A binder for this site had to cover exposed nonpolar side chains while accommodating the serines, acidic groups and backbone around them, all spread over strands and loops. The target was a lipocalin-like domain-containing protein from Winogradskyella, and the starting point was a helical minibinder of 79 residues.

Target sequence: MKKVFFITIIVSLLNSCSSSDENPDMIIGQWQMIERYESDLSVDVGCSQYYYTEFKSNNELLGGYIDSNNTPAECSSIFDLSLWRRSGGDYEIYSSPNDVQSIAYFQGDNLVIEPTSANYRWVYQRL

Starting binder: SEYVELAKRTKEIMEEIAAALKAQGMLTEEEEKRLNEIIKKVDDVIKEAQGNMLDKLSKEVKKLRKEFNKLLVKVQKRN

Structure prediction before any mutation:
Amino acid sequence: MKKVFFITIIVSLLNSCSSSDENPDMIIGQWQMIERYESDLSVDVGCSQYYYTEFKSNNELLGGYIDSNNTPAECSSIFDLSLWRRSGGDYEIYSSPNDVQSIAYFQGDNLVIEPTSANYRWVYQRL
Amino acid sequence: SEYVELAKRTKEIMEEIAAALKAQGMLTEEEEKRLNEIIKKVDDVIKEAQGNMLDKLSKEVKKLRKEFNKLLVKVQKRN
């Protein structure tokens, strides 16, 4: 398996983002899932701990399995691209008008993301 | 519009992934054709987008991205 292949793809994408405003929103950066909850019950993070998650200063949220050196082969090769915005004291994640997919907020230094469609809660630490 | 830009960025990522897979010899002829067909459909939807059709644009691009990802999984499992 050519795991280096996915790293090469994402590196090219990382280098394309330089035109954003310099005001550092705390959500900007790379994040790793460390806890997952379904209906308030802790569940195994599984493959999600290897899923690349980056909030970019141009308001893009990029996701995917991109670090093939550290990603188990059973974790699916996928990518996602969404948008994020501030909403009051929290954040909204969306990809279409009038349809917020998730909300995000901080608990201490950790980022928490909750999809709007289910009682799930994902907890991330900054990388 | 940010949704048009999101769709364009999605297409760019698809193009880079497809090109990298092809360069590494990981695609069958049929898979290359199918990936290129999906990318072309995304491009067509972007070109047809109008301001008041942004929900349609976003839904179609999301659908096509999901189809693209299904092919990535198939390629991964074979290689």
């Amino acid at each position: 398996m050519k795991k280096v292949f996915f790293i090469t793809i994402i590196v090219s994408l990382l280098n394309s983002c330089s035109s954003s405003d310099e005001n550092p929103d705390m959500i900007i950066g790379q994040w790793q899932m460390i806890e997952r909850y379904e209906s308030d019950l802790s569940v195994d993070v599984g493959c999600s701990q290897y899923y690349y998650t980056e909030f970019k200063s141009n308001n893009e949220l990029l996701g995917g399995y991109i670090d093939s050196n550290n990603t188990p082969a059973e974790c699916s090769s996928i990518f996602d691209l969404s948008l994020w915005r501030r909403s009051g004291g929290d954040y909204e994640i969306y990809s279409s008008p009038n349809d917020v997919q998730s909300i995000a907020y901080f608990q201490g230094d950790n980022l928490v993301i909750e999809p709007t469609s289910a009682n799930y809660r994902w907890v991330y630490q900054r990388l | 519009s940010e949704y048009v830009e999101l769709a364009k960025r999605t297409k760019e990522i698809m193009e880079e992934i497809a090109a990298a897979l092809k360069a590494q010899g990981m695609l069958t002829e049929e898979e290359e054709k199918r990936l290129n067909e999906i990318i072309k459909k995304v491009d067509d939807v972007i070109k047809e987008a109008q301001g008041n059709m942004l929900d349609k644009l976003s839904k179609e691009v999301k659908k096509l991205r999901k189809e693209f990802n299904k092919l990535l999984v198939k390629v991964q499992k074979r290689n």

All structures and outcomes here were computed, not measured. Every mutation was made in the binder, and each design was built on and compared with the current lead, initially the starting sequence.

## Design 1: T10I

Relative to the starting binder, T10I was predicted to favor complex formation. Thr10, on binder helix 1, had rested against target Phe79, and isoleucine reached target Leu81 as well. Replacing a hydroxyl with hydrocarbon probably suited these two nonpolar neighbors. The mutation was carried forward.

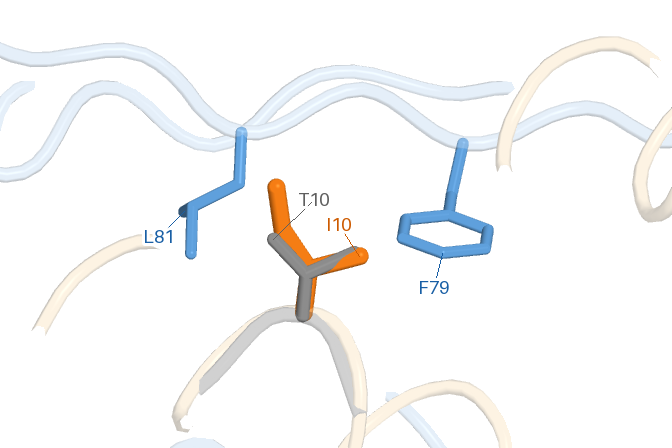
T10I beside target Phe79 and Leu81, with the old side chain gray, the new one orange and target residues blue. The close-ups each come from a single predicted structure, whose polar contacts are dashed; only those that persist from model to model count as bonds in the text.

## Design 2: L6M

The computed effect of L6M was reduced target engagement, and it was dropped. On helix 1, methionine met the same target residues as leucine: Leu81, Ser82, Leu83 and Ser95. Binder Met26 also picked up target Val4. These contacts did not explain the decline.

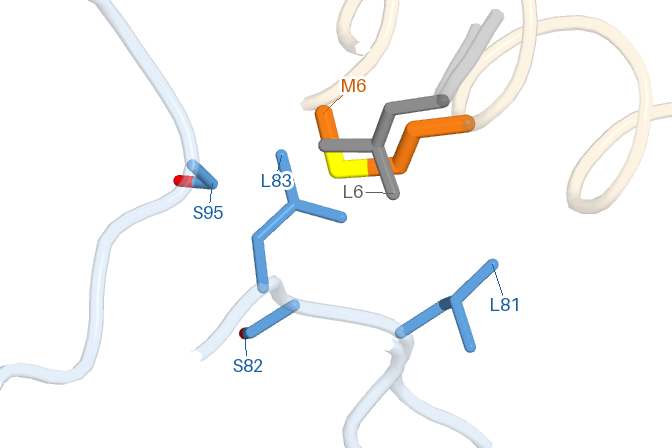
L6M with target Leu81, Ser82, Leu83 and Ser95.

## Design 3: Y3F

With Y3F in place, the target was predicted to be engaged about as well as by the current lead. Phenylalanine kept this helix 1 position against target Tyr94, Ser95, Ser96 and Pro97, and added Leu83. The tyrosine hydroxyl therefore seemed dispensable, although the lead kept it.

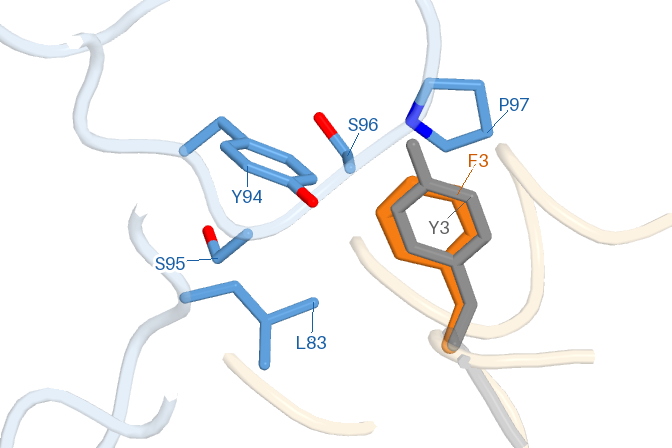
Y3F with target Leu83 and Tyr94 through Pro97.

## Design 4: Y3L

Following Y3L, the complex showed greatly impaired predicted binding. Where tyrosine had spanned target Tyr94 through Pro97, leucine reached only Pro97. Given the phenylalanine result, the position appeared to need a broad aromatic ring, and hydrophobicity alone was insufficient. Tyr3 stayed.

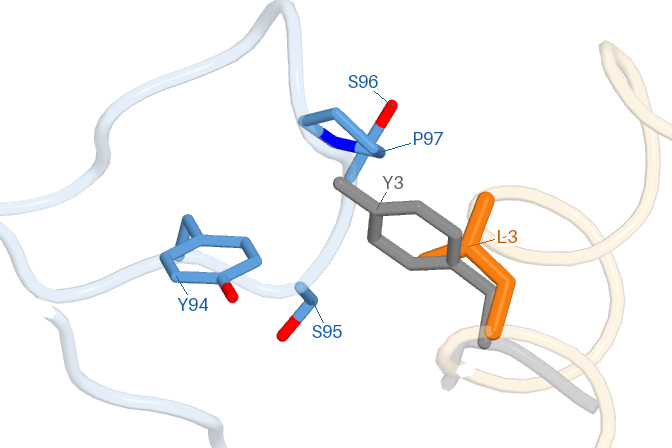
Y3L with target Tyr94, Ser95, Ser96 and Pro97.

## Design 5: R9D/L72I

R9D/L72I was a loss for predicted binding and was discarded. On helix 1, aspartate replaced the salt bridge from Arg9 to target Glu60 with two neighboring negative charges. On helix 3, Ile72 lost leucine's contact with target Ser77, and binder Gln76 also let go of that serine. Either mutation could have been responsible.

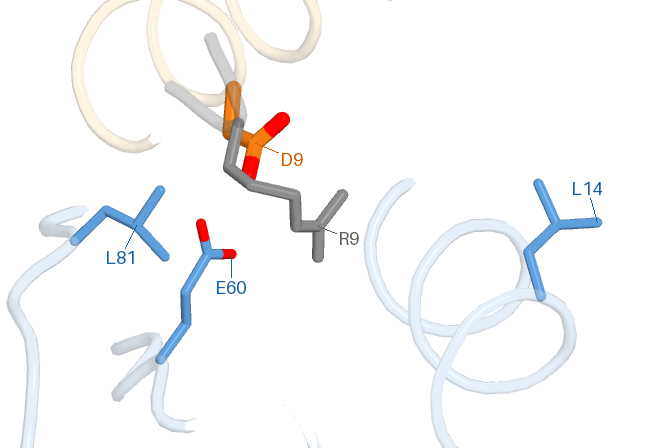
R9D with target Leu14, Glu60 and Leu81.

## Design 6: M26L/D55E

M26L/D55E seemed to leave modelled complex formation unaffected, and neither mutation was kept. Binder loop position 26 had no persistent target contact with either side chain. On helix 3, Asp55 had only grazed target Ser96 and Pro97, and glutamate grazed Pro97, so little was at stake in this lead.

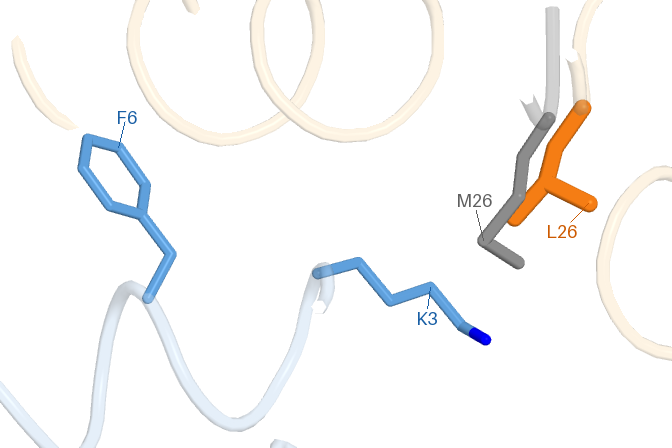
M26L with target Lys3 and Phe6.

## Design 7: R65M/L72W

The predicted effect of R65M/L72W was a large improvement in engagement, and both helix 3 mutations entered the lead. Met65 still lay against target Phe79 and Asp80, but gave up arginine's salt bridge to Asp80 and hydrogen bond to the Phe79 backbone. Leu72 had touched only target Ser77, whereas tryptophan covered Phe6, Ser77, Ile78 and Phe79.

Elsewhere, binder Asp55 gained hydrogen bonds to target Ser96 and the Asn98 backbone, while binder Ser58 and Gln76 each lost a hydrogen bond. Burial of the large indole was a plausible source of the gain, but this design could not separate the two mutations.

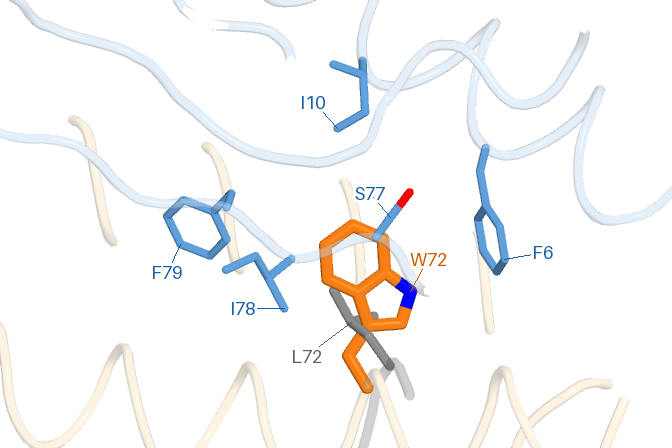
L72W with target Phe6, Ile10, Ser77, Ile78 and Phe79.

## Design 8: Q76L

With Q76L in place, the target was engaged far worse in the prediction. Gln76, late in helix 3, had lain against target Ser76 and Ser77 and hydrogen-bonded to the Ser77 backbone. Leucine, which has no polar group to offer, only brushed Ser77. The amide appeared well suited to this polar loop and was retained.

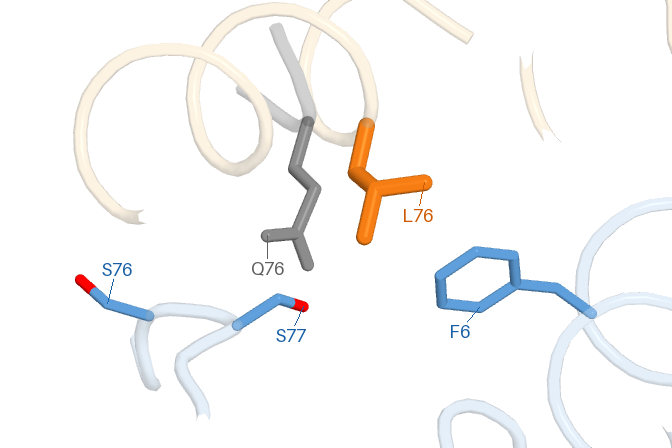
Q76L with target Phe6, Ser76 and Ser77.

## Design 9: D55Q

Following D55Q, predicted binding was impaired. Asp55 had hydrogen-bonded to target Ser96 and the Asn98 backbone, while glutamine contacted only Pro97, bonding to its backbone. Removing the negative charge near target Asp99 might have been expected to help, but any such relief seemed insufficient. Aspartate stayed.

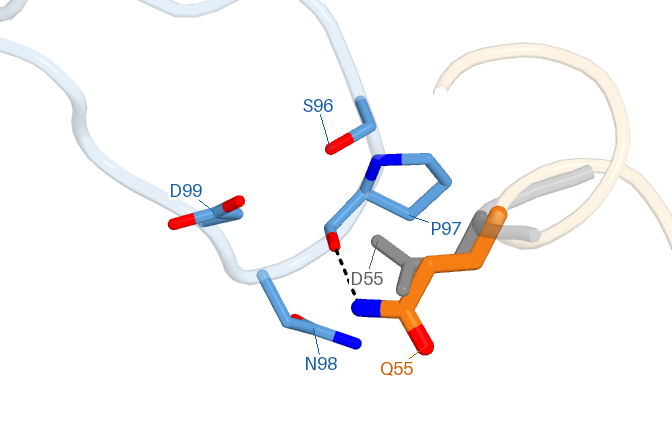
D55Q with target Ser96, Pro97, Asn98 and Asp99.

## Design 10: I13T

I13T was a loss for computed binding and was set aside. Threonine kept the helix 1 contact with target Phe79 and added target Leu13, but binder Lys62 lost its hydrogen bonds to target Ser95 and the Leu81 backbone. A smaller, more polar neighbor may have covered Phe79 less well, though the cost could also have been indirect.

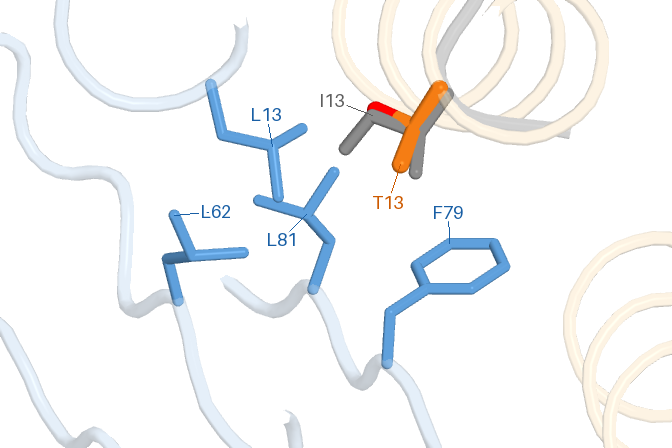
I13T with target Leu13, Leu62, Phe79 and Leu81.

## Design 11: W72F

Relative to the current lead, W72F was predicted to strongly disfavor complex formation. Phenylalanine kept target Ile78 and found Ile7, but lost Phe6, Ser77 and Phe79. The smaller ring apparently could not span the same surface. This supported a substantial role for Trp72, which stayed, while leaving the contribution of binder Met65 unknown.

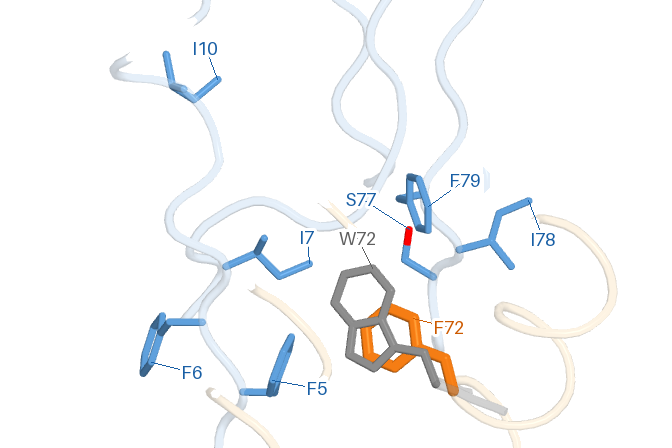
W72F with target Phe6, Ile7, Ser77, Ile78 and Phe79.

## Design 12: L54D

The modelled effect of L54D was improved engagement, and it joined the lead. Position 54, in the binder loop before helix 3, only skimmed target Pro97 with either side chain. Neighboring Asp55, however, gained another hydrogen bond to target Asn98 and no longer sat close to target Asp99. The benefit was probably indirect, perhaps because aspartate, which is often favorable at the start of a helix, repositioned this segment.

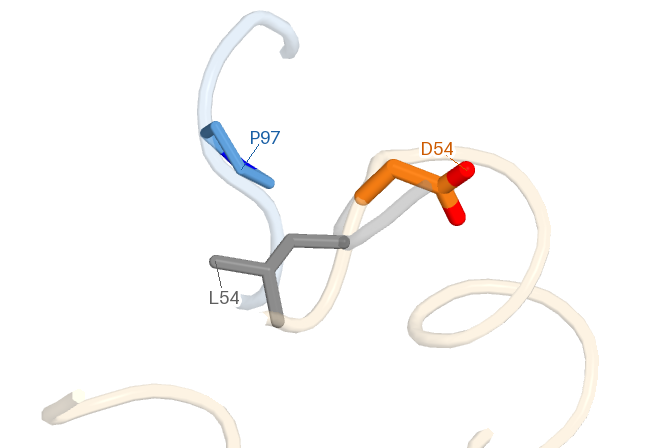
L54D with target Pro97.

## Design 13: D55T

With D55T in place, predicted engagement was worse than in the current lead. Threonine lost aspartate's hydrogen bonds to target Ser96 and Asn98 and made only glancing contact with Pro97. Binder Tyr3 and Lys62 also lost contacts, with target Leu83 and Leu81 respectively. Like glutamine, this neutral residue seemed a poor substitute for the carboxylate and was dropped.

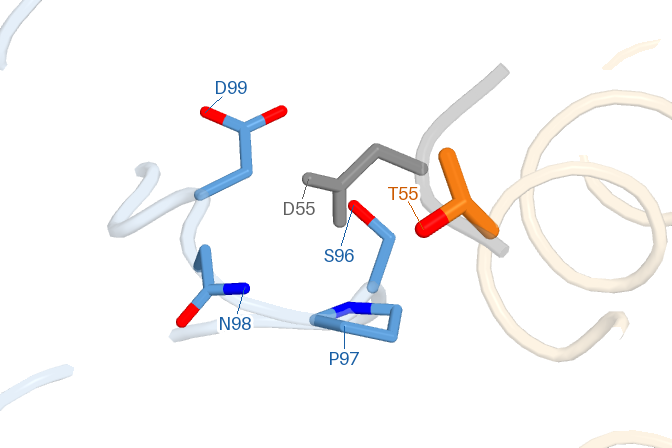
D55T with target Ser96, Pro97, Asn98 and Asp99.

## Design 14: Y3V/D54F

Following Y3V/D54F, the complex showed weaker predicted binding, and neither mutation was kept. Val3 touched only target Pro97, losing Leu83 and Tyr94 through Ser96. Phe54 found no stable partner, and binder Asp55 lost its hold on target Asn98. Both changes echoed earlier results at these positions, but their shares could not be separated.

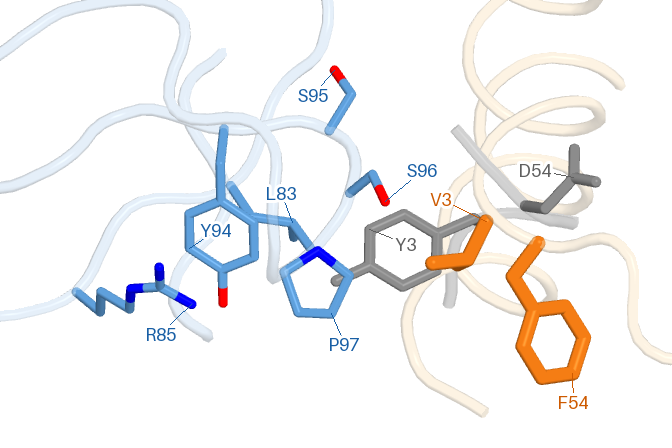
Y3V/D54F with target Leu83, Arg85 and Tyr94 through Pro97.

## Design 15: L6M

L6M, now in the updated lead, was predicted to be binding-neutral. Methionine kept target Leu81, Leu83 and Ser95 but lost Ser82, while small contacts appeared elsewhere, including binder Arg9 with target Leu81. The contacts did not show why the earlier penalty had gone. Methionine offered no advantage in either background, so Leu6 remained.

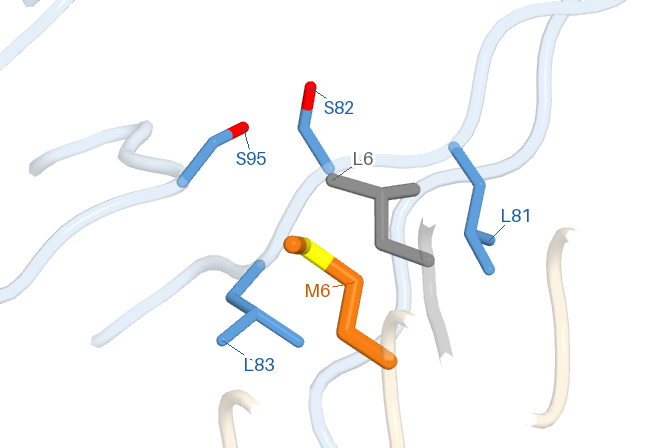
L6M with target Leu81, Ser82, Leu83 and Ser95.

## Design 16: D55E

D55E seemed to leave predicted complex formation unaffected and was not adopted. Yet glutamate lost the hydrogen bonds to target Ser96 and Asn98 and sat near the like charge of Asp99, so the contacts did not explain its tolerance. Since glutamine and threonine had both fared worse, negative charge at position 55 may have mattered more than those particular bonds.

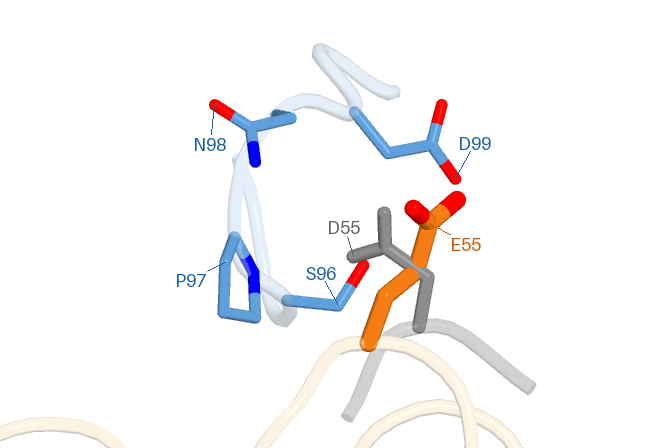
D55E with target Ser96, Pro97, Asn98 and Asp99.

## Design 17: N69K

The computed effect of N69K was sharply reduced engagement. Lysine, on helix 3, kept the hydrogen bond to the target Phe79 backbone but leaned on Phe79 instead of Ile78. Binder Asp55 and Lys62 also lost hydrogen bonds to target Ser96 and the Leu81 backbone, respectively. A long, charged side chain may have fitted poorly here and disturbed the helix's seating. Asn69 was retained.

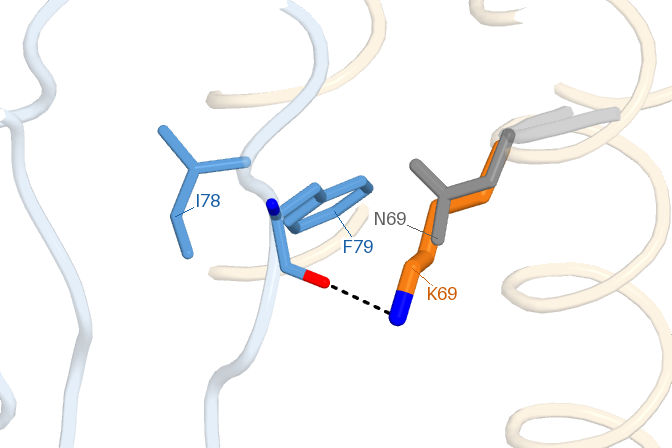
N69K with target Ile78 and Phe79.

## Design 18: L6F

With L6F in place, the target was predicted to be engaged less well, and leucine stayed. Phenylalanine met the same target residues, Leu81, Ser82, Leu83 and Ser95, so its extra bulk reached no new partner. A rigid ring may have fitted less comfortably, although the contacts gave no direct explanation.

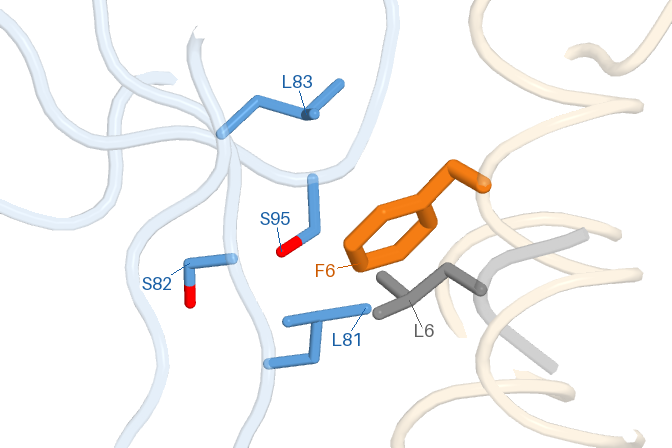
L6F with target Leu81, Ser82, Leu83 and Ser95.

## Design 19: I10L/F68M

Following I10L/F68M, predicted binding was essentially unchanged, and the pair was not carried forward. Leu10 kept isoleucine's contacts with target Phe79 and Leu81, while Met68 on helix 3 stayed against target Phe79. The patch appeared to accept different nonpolar shapes, at least in this combination.

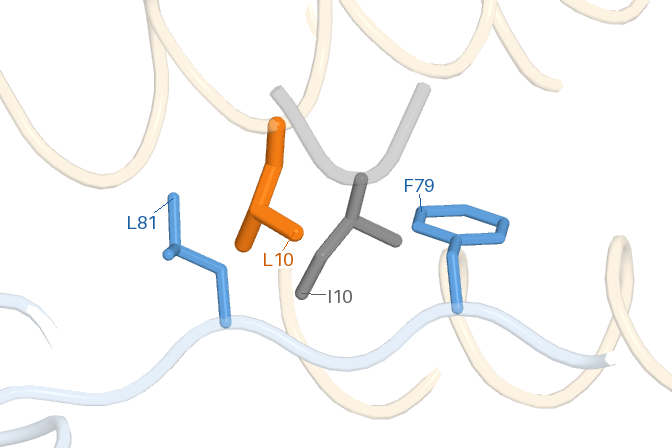
I10L with target Phe79 and Leu81.

## What the predictions favored

The best design overall was design 12, carrying T10I/L54D/R65M/L72W. It was predicted to bind far better than the starting binder, with a confidently modelled interface.

Final binder: SEYVELAKRIKEIMEEIAAALKAQGMLTEEEEKRLNEIIKKVDDVIKEAQGNMDDKLSKEVKKLMKEFNKLWVKVQKRN

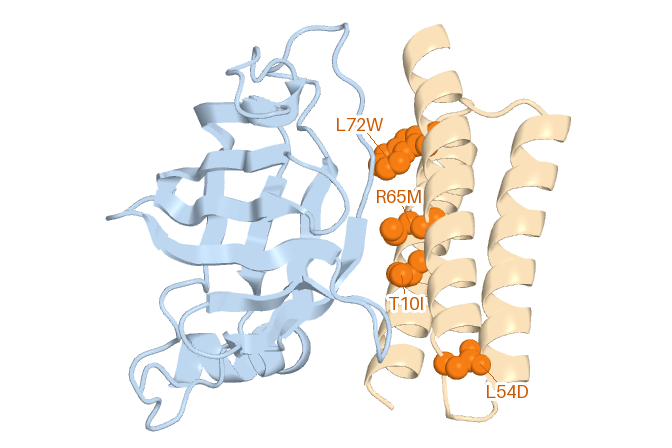
The final complex, with the target pale blue, the binder pale orange and side chains that differ from the start as orange spheres.

The predictions favored a nonpolar enclosure around target Phe79, supplied by binder Ile10, Ile13, Met14, Ile17, Met65, Phe68 and Trp72. Within it, position 10 did better with isoleucine than threonine, and position 72 preferred tryptophan's reach across target Ser77 through Phe79. Binder position 3 needed an aromatic ring against target Tyr94 through Pro97, and nothing tested surpassed Leu6 against target Leu81 and Leu83.

Around this core, the models favored the binder's Asn69 and Gln76 amides for bonding to the backbone of target Phe79 and Ser77, aspartate at binder position 54, and an acidic residue at 55. Binder Arg9 and Lys62 paired with target Glu60 and Asp80, though neither was tested alone. The changes to avoid, by these predictions, were above all an aliphatic residue at binder position 3, a smaller ring at 72, lysine at 69 and leucine at 76. Smaller predicted penalties came with phenylalanine at 6, threonine at 13 and the neutral replacements at 55.